Mutating a minibinder against a Pseudomonas PAAR motif protein

A methionine marks the site on this target, a PAAR motif family protein from Pseudomonas. It sits on a strand whose backbone is free to pair with a binder, and a second strand and several loops make up the rest of the surface. All the structures and binding outcomes here come from computational prediction, and none has been measured.

The target sequence is: MTRNDQPAKPEAIYRLATQGSRTRKGGVIRQASAPLTIMLDDGQIVRVAQTGDDAEYPDGSRAHIISGAGTQGQLQEQAVALVGSALSNGDEIIDTPQNTALISKRQGVPMADDFLTSVG

The starting 72-residue minibinder is: MKVYVRVRKNYFLFIKEKDGTITIRKVKEPEDPDLVISPSELRRKLKKISGMRHPPSFALGSGDDNYGFLTD

The two are predicted to dock like this:
């Protein structure tokens, strides 16, 4: 079956991180700054996070998001954060409350050079 | 801006708020079928309004693991 009448399956997907996203070491994104919001199935509206936004930890410490979509996914020239984005303390975003928006890696199409690289 | 795009079995409403924020909302049917636009037209509008780079890699979910892409 080699007819080109069916779209290729994505190589990977990266869901957008938002207010309420959690990190591997127990952080939570409490305030997010992207000019994009998503309505959840329960009617709650959450804002998409960007590089530079903070995760807050139970001990009162904070870390900021240092990697994201890069030029692959910007809003007003700031990159959106993703599940898989790194934090300045070595942590990683592992979850997101929304299942509506994502960025896909298409087979045979490279992502931007700065995709998921740390902002230096 | 207020437009819909159909992805698989769902419609997604895109609204530009007064402060410039885009809100995305999954809906079962559009309130106005004349506001349904193609994925290509949505990509052009998003690039123009939000400065979103590489919109074709952007995709919308139709459930937990069931999603469609804004691609042609």
């Amino acid at each position: 079956m080699t007819r080109n009448d069916q779209p290729a399956k994505p190589e990977a997907i990266y869901r957008l991180a938002t207010q309420g996203s959690r990190t591997r070491k127990g952080g939570v994104i409490r305030q997010a700054s992207a000019p994009l919001t998503i309505m959840l199935d329960d009617g709650q509206i959450v804002r998409v996070a960007q590089t530079g936004d903070d995760a807050e930890y139970p001990d009162g410490s904070r870390a900021h998001i240092i990697s994201g979509a890069g030029t692959q996914g910007q809003l007003q020239e700031q990159a959106v954060a993703l599940v898989g984005s790194a934090l300045s303390n070595g942590d990683e975003i592992i979850d997101t409350p929304q299942n509506t928006a994502l960025i896909s890696k298409r087979q045979g199409v490279p992502m931007a050079d700065d995709f998921l690289t740390s902002v230096g | 801006m207020k437009v819909y795009v159909r992805v698989r079995k769902n419609y997604f409403l895109f609204i530009k708020e007064k402060d410039g924020t885009i809100t995305i909302r999954k809906v079962k049917e559009p309130e106005d079928p004349d506001l349904v636009i193609s994925p290509s037209e949505l990509r052009r509008k998003l690039k123009k309004i939000s400065g979103m780079r590489h919109p074709p890699s952007f995709a919308l979910g139709s459930g937990d693991d069931n999603y469609g892409f804004l691609t042609d």

The binder's third strand pairs, through Ile22 and Ile24, with the backbone of target Pro35, Thr37 and Met39. Binder residues 57 to 61, in and around the fourth strand, pair with target Ser104, Leu102 and Thr100. Between these segments, the end of the binder's helix and the loop after it meet the target loop running from Thr71 to Gln76. Each candidate is made from the running best, initially this design, and compared with it.

The first candidate carries Ser57Thr and Phe58Leu, and predicted affinity hardly moves. Thr57 keeps the backbone pairing with target Ser104 but drops the serine's hydrogen bond to target Gln72, while Leu58 rests against target Ala101 as the ring did. The preserved pairing may be why little changes. Neither mutation is kept.

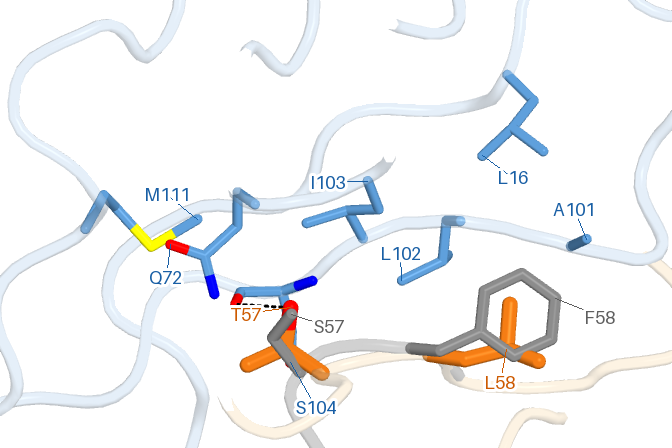
Ser57Thr and Phe58Leu near target Gln72, Ala101 and Ser104, with old side chains gray, new ones orange and target residues blue. Each close-up shows one of several predicted models, with close polar atoms joined by dashes; the text goes by what most predictions agree on, which may be fewer bonds.

Arg25Tyr with Gly51Asp also leaves predicted binding about level. On the third strand, tyrosine takes over the arginine's contact with target Met39, and in the loop Asp51 only grazes target Gln74, as glycine did. The starting design remains the running best.

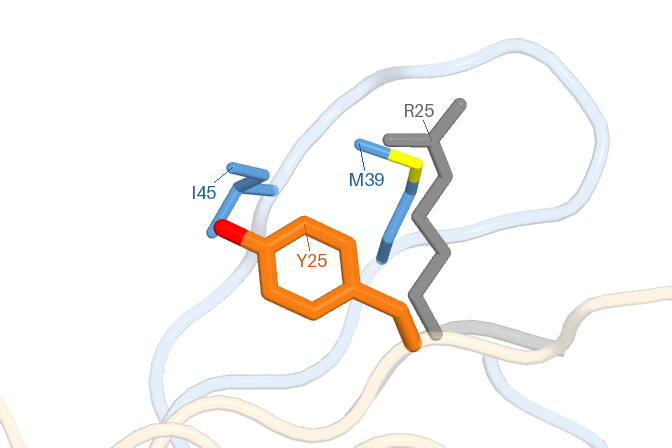
Arg25Tyr beside target Met39 and Ile45.

Next come Arg25Ser and Arg53Lys, with no appreciable predicted change. Even serine reaches target Met39, and Lys53 gives up most of the arginine's contact with target Thr71. Neither arginine seems essential, though both stay in the running best.

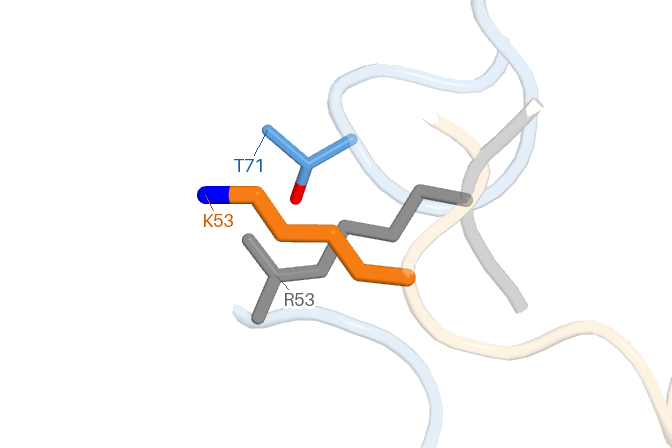
Arg53Lys beside target Thr71.

Ile24Leu together with Ser50Ile is predicted to strengthen binding. Leu24 retains the strand pairing while its side chain moves from target Leu36 to Ile38 and Thr100. At the end of the helix, Ile50 lies against target Leu75, and the pose shifts so that binder Ile49 takes over the backbone bond to target Gln76. Better nonpolar packing at either place could account for the gain, and both mutations enter the running best.

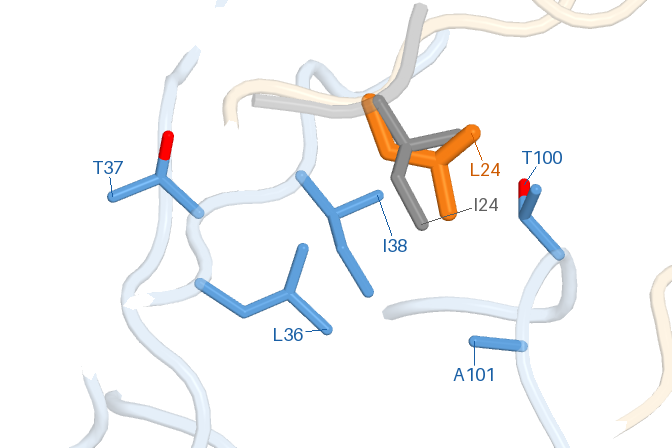
Ile24Leu among target Leu36, Ile38 and Thr100.

With Pro56Ala and Phe58Leu, predicted affinity holds steady. Position 56 loses a backbone hydrogen bond to target Arg106. Phe58 in the running best reaches a patch including target Leu16, Val80 and Ile103, which leucine no longer touches. New contacts elsewhere, such as binder Met52 against target Leu75, may compensate. The pair is left behind.

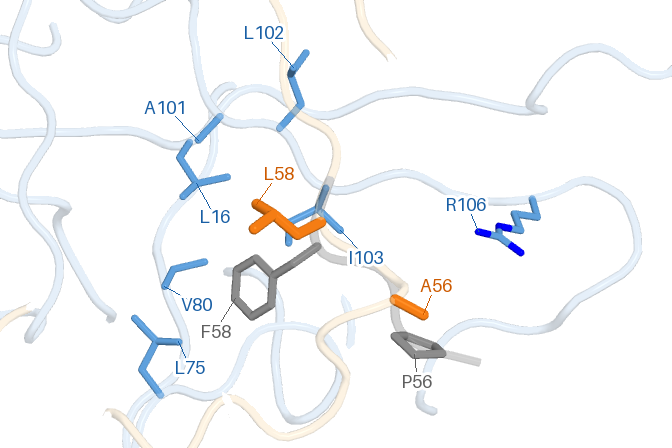
Phe58Leu and Pro56Ala with target Leu16, Val80, Ile103 and Arg106.

The candidate with Ile22Glu and Ser57Asp is predicted to bind far more weakly and is discarded. Both positions keep their backbone pairing, and Glu22 still touches target Leu36, but Asp57 lacks the serine's packing against target Gln72 and Ile103. These differences seem small for such a loss. Partly burying a carboxylate could be costly at either position.

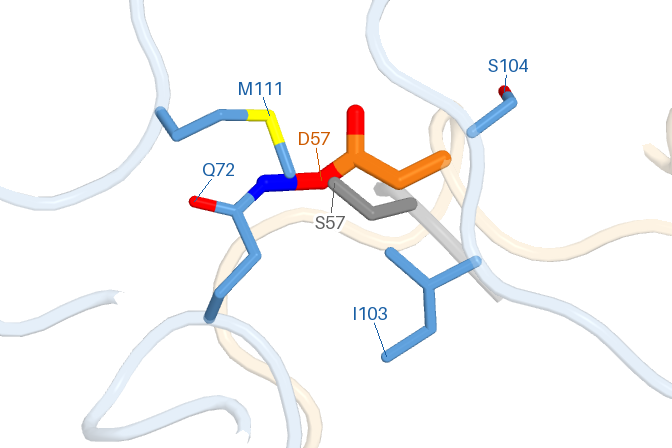
Ser57Asp near target Gln72, Ile103 and Ser104.

Ile22Ala and Pro55Asp make little predicted difference, so the running best stands. Alanine gives up contact with target Leu36 yet still pairs with target Pro35 and Thr37, suggesting that the backbone does much of the work here. In the loop, Asp55 trades the proline's packing against target Arg106 and Val109 for a hydrogen bond to target Gln72.

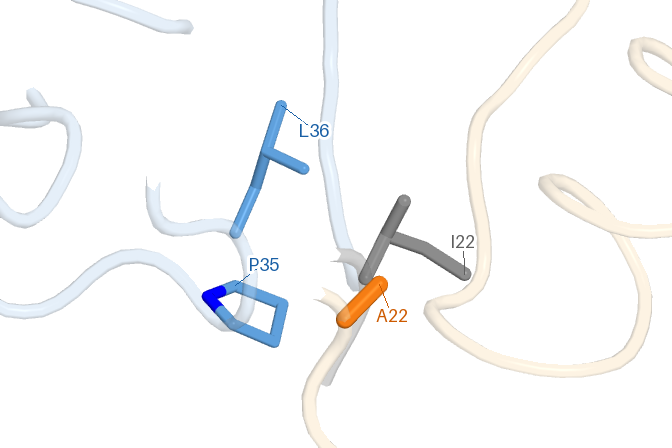
Ile22Ala beside target Pro35 and Leu36.

Predicted binding is essentially unchanged by Phe12Tyr and Ile22Leu. On the second strand, tyrosine meets target Thr100 just as phenylalanine does, and Leu22 reproduces the isoleucine's pairing and its contact with target Leu36. These conservative swaps are not carried forward.

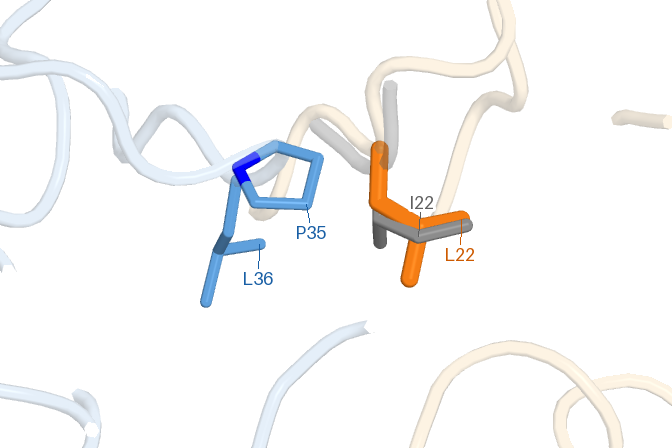
Ile22Leu beside target Pro35 and Leu36.

When Phe12Tyr comes with Leu24Glu, predicted affinity falls steeply, and the candidate is dropped. The binder cannot be placed reliably, so there are no new contacts to read. Since Tyr12 was just tolerated, suspicion falls on the glutamate, which would put a charge where leucine lies against target Ile38 and Thr100.

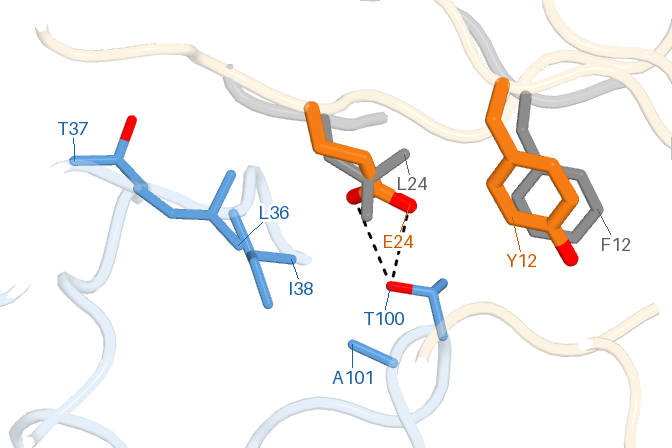
Leu24Glu and Phe12Tyr with target Leu36, Ile38 and Thr100.

Leu24Lys plus Lys26Tyr brings a large predicted loss and is also dropped. Again no dependable pose emerges. The original Lys26 only brushes target Asp41 and Thr100, whereas Leu24 is packed into the interface. The tyrosine cannot be cleared, but losses with either charge at position 24 suggest a need for a nonpolar side chain.

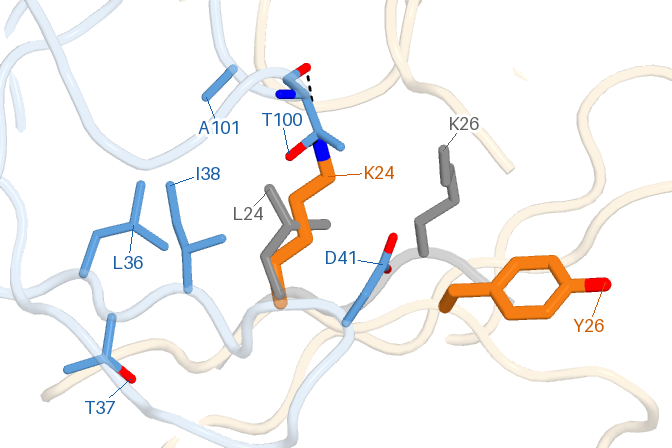
Leu24Lys and Lys26Tyr with target Ile38, Asp41 and Thr100.

Leu60Asn and Phe69Leu are expected to leave affinity much as it is. Position 60, on the fourth strand, loses a marginal contact with target Thr100, while Leu69 finds target Arg106 where phenylalanine had no stable partner. The pose shifts without evident benefit, and the running best is retained.

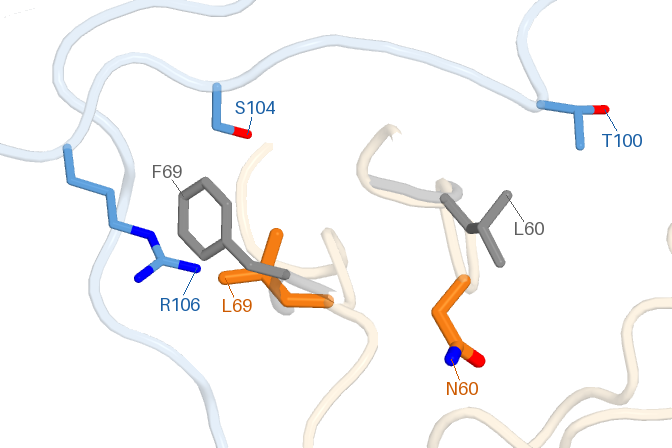
Phe69Leu and Leu60Asn with target Thr100, Ser104 and Arg106.

Combining Thr21Val with Leu24Phe is expected to reduce affinity sharply. Val21 keeps target Pro35 and Leu36 and adds Arg47, and Phe24 keeps the leucine's contacts and adds target Leu36, so the contacts do not explain the loss. The ring may crowd the strand junction, or the threonine hydroxyl may matter. Neither mutation is kept.

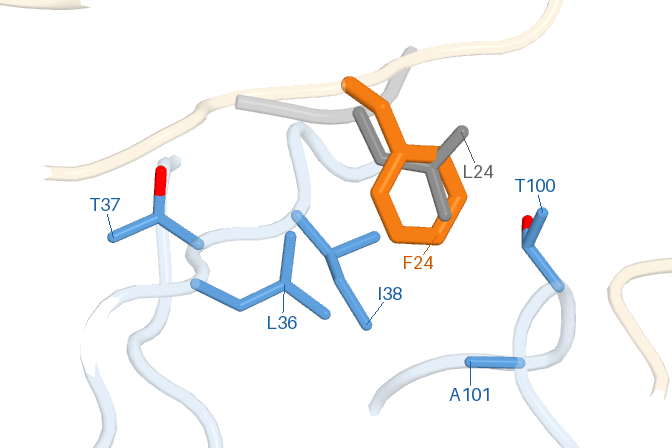
Leu24Phe among target Leu36, Ile38 and Thr100.

Pro56Ile and Asn66Tyr give a predicted gain. On the fifth strand, asparagine only skimmed target Pro10 and Leu102, whereas tyrosine settles against target Ile13 and Leu102, a nonpolar surface suited to a ring. Ile56 loses the proline's backbone bond to target Arg106, and elsewhere binder Ile50 picks up target Pro35 and a backbone bond to target Gln76. The new packing is a plausible cause, although the mutations are not separated. Both join the running best.

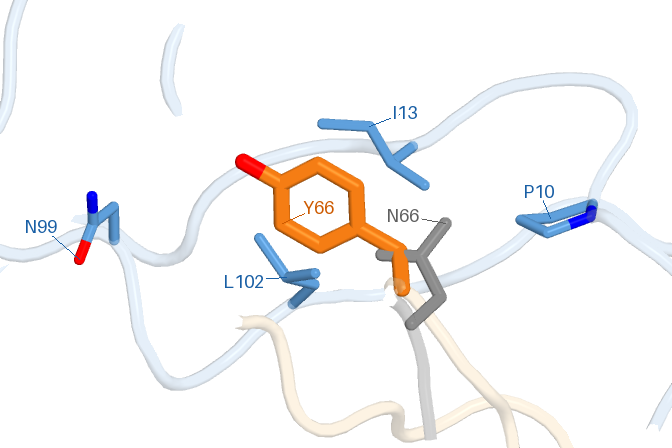
Asn66Tyr near target Pro10, Ile13 and Leu102.

Ile22Leu paired with Ile50Lys is predicted to weaken binding greatly and is set aside. In a shifted pose, Leu22 keeps its pairing but leaves target Leu36, and Lys50 loses the packing against target Pro35 and Leu75 along with the bond to target Gln76. Leu22 was tolerated earlier, so the likelier trouble is a charged side chain at a nonpolar contact.

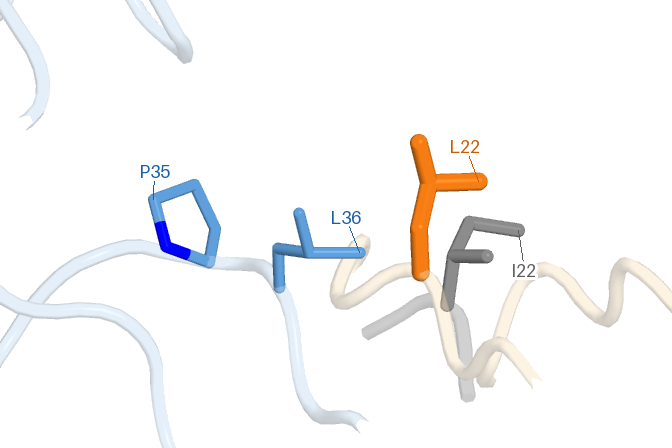
Ile22Leu with target Pro35 and Leu36.

For Arg25Leu and Gly51Ser, predicted affinity is about the same. Leucine is yet another side chain able to lie against target Met39. The pose shifts, with the backbone bond from position 51 moving from target Gln76 to Gln74 and binder Ile49 taking up target Gln76, apparently an even exchange. The running best does not change.

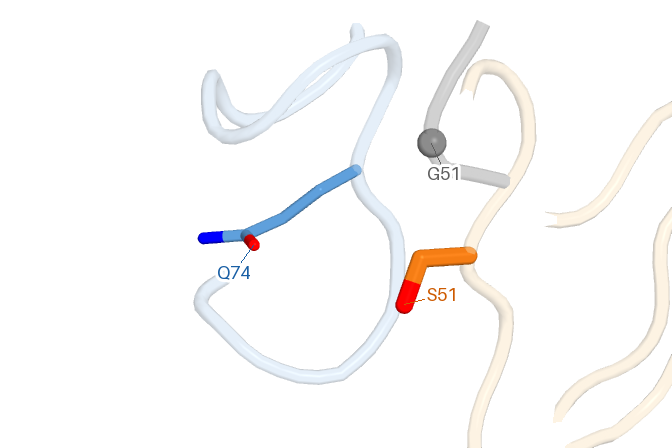
Gly51Ser beside target Gln74, with the old binder laid onto the new pose.

With Ile22Arg and Ile50Tyr, predicted affinity falls a long way, and neither is retained. Arg22 maintains the pairing and the contact with target Leu36 and also reaches target Leu75. Tyr50, however, has no lasting contact with the target, and binder Met52 leaves target Leu75 as the pose shifts. Tyrosine may fit poorly where isoleucine sat, though the new charge at 22 could contribute.

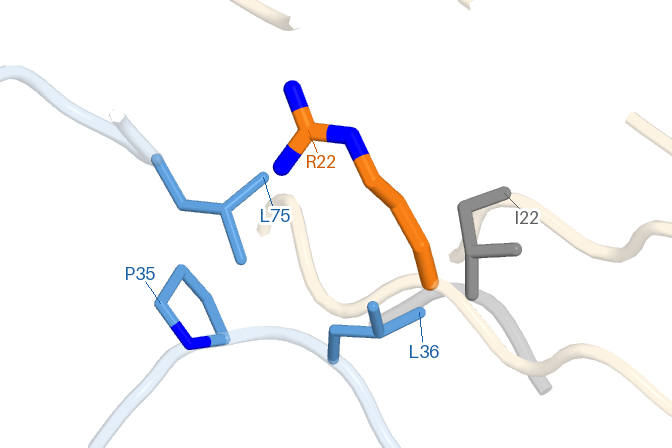
Ile22Arg near target Pro35, Leu36 and Leu75.

The candidate carrying Arg25Lys and His54Phe is predicted to bind more tightly. Lys25 keeps the contact with target Met39. In the loop, the histidine's hydrogen bond to the backbone of target Thr71 gives way to a phenyl ring nestled among target Gly73, Leu75, Val80 and Ile103. Covering that hydrophobic patch is a reasonable explanation, though Phe54 is not tested alone. Both mutations pass into the running best.

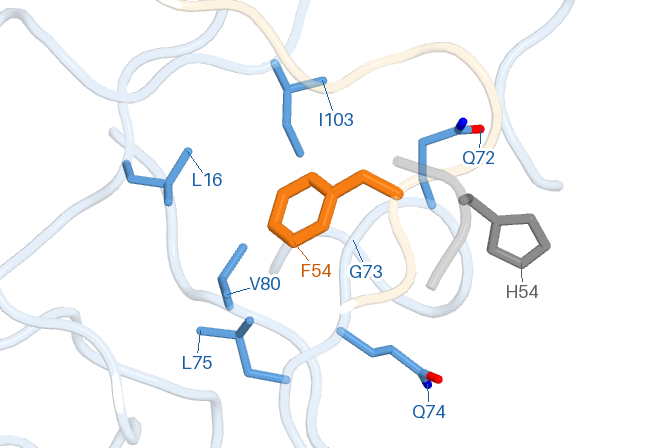
His54Phe among target Gly73, Leu75, Val80 and Ile103.

Phe12Val with Ile50Lys produces a large predicted loss and is not kept. Val12 still touches target Thr100, but Lys50 lets go of target Pro35, Leu75 and Gln76. The pose shifts, and binder Phe54 comes away from target Gly73, Val80 and Ile103. Lysine at 50 has now accompanied a steep fall with two different partners, which suggests that Ile50 helps hold the helix and the following loop in place.

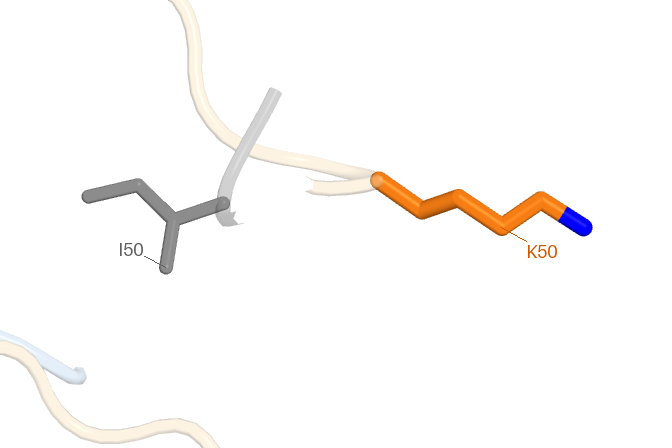
Ile50Lys, with the old binder laid onto the new pose and no target residue near enough to draw.

The best design overall therefore carries Ile24Leu, Arg25Lys, Ser50Ile, His54Phe, Pro56Ile and Asn66Tyr. It is predicted to bind far more tightly than the starting design, and its interface is modelled with confidence.

Its sequence is: MKVYVRVRKNYFLFIKEKDGTITLKKVKEPEDPDLVISPSELRRKLKKIIGMRFPISFALGSGDDYYGFLTD

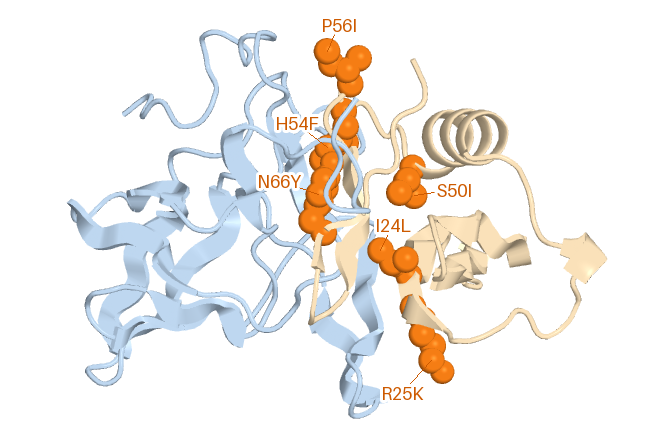
The whole final complex, with the target pale blue, the binder pale orange and the side chains that differ from the start as orange spheres.

Against this target, the predictions favor backbone pairing along two stretches, with hydrophobic side chains filling in around them. Binder residues 22 and 24 pair with target Pro35, Thr37 and Met39, and binder residues 57, 59 and 61 pair with target Ser104, Leu102 and Thr100. The favored side chains are a medium-sized aliphatic one at 24 against target Thr100, isoleucine at 50 against target Pro35 and Leu75, phenylalanine at 54 over target Leu75, Val80 and Ile103, and tyrosine at 66, which ends up against target Pro10, Ile13 and Ser104. Each arrived with another mutation, so their individual contributions remain inferences.

Binder position 25 accepts varied side chains against target Met39, and position 22 tolerates alanine or leucine in place of isoleucine. The substitutions to avoid, judging from the pairs with large predicted losses, are a charge or a bulky ring at 24, lysine or tyrosine at 50 and, less certainly, a charge at 22 or aspartate at 57. Added contacts alone do not ensure a predicted gain: the predictions favor nonpolar side chains sized to their patch, with the backbone pairing left intact.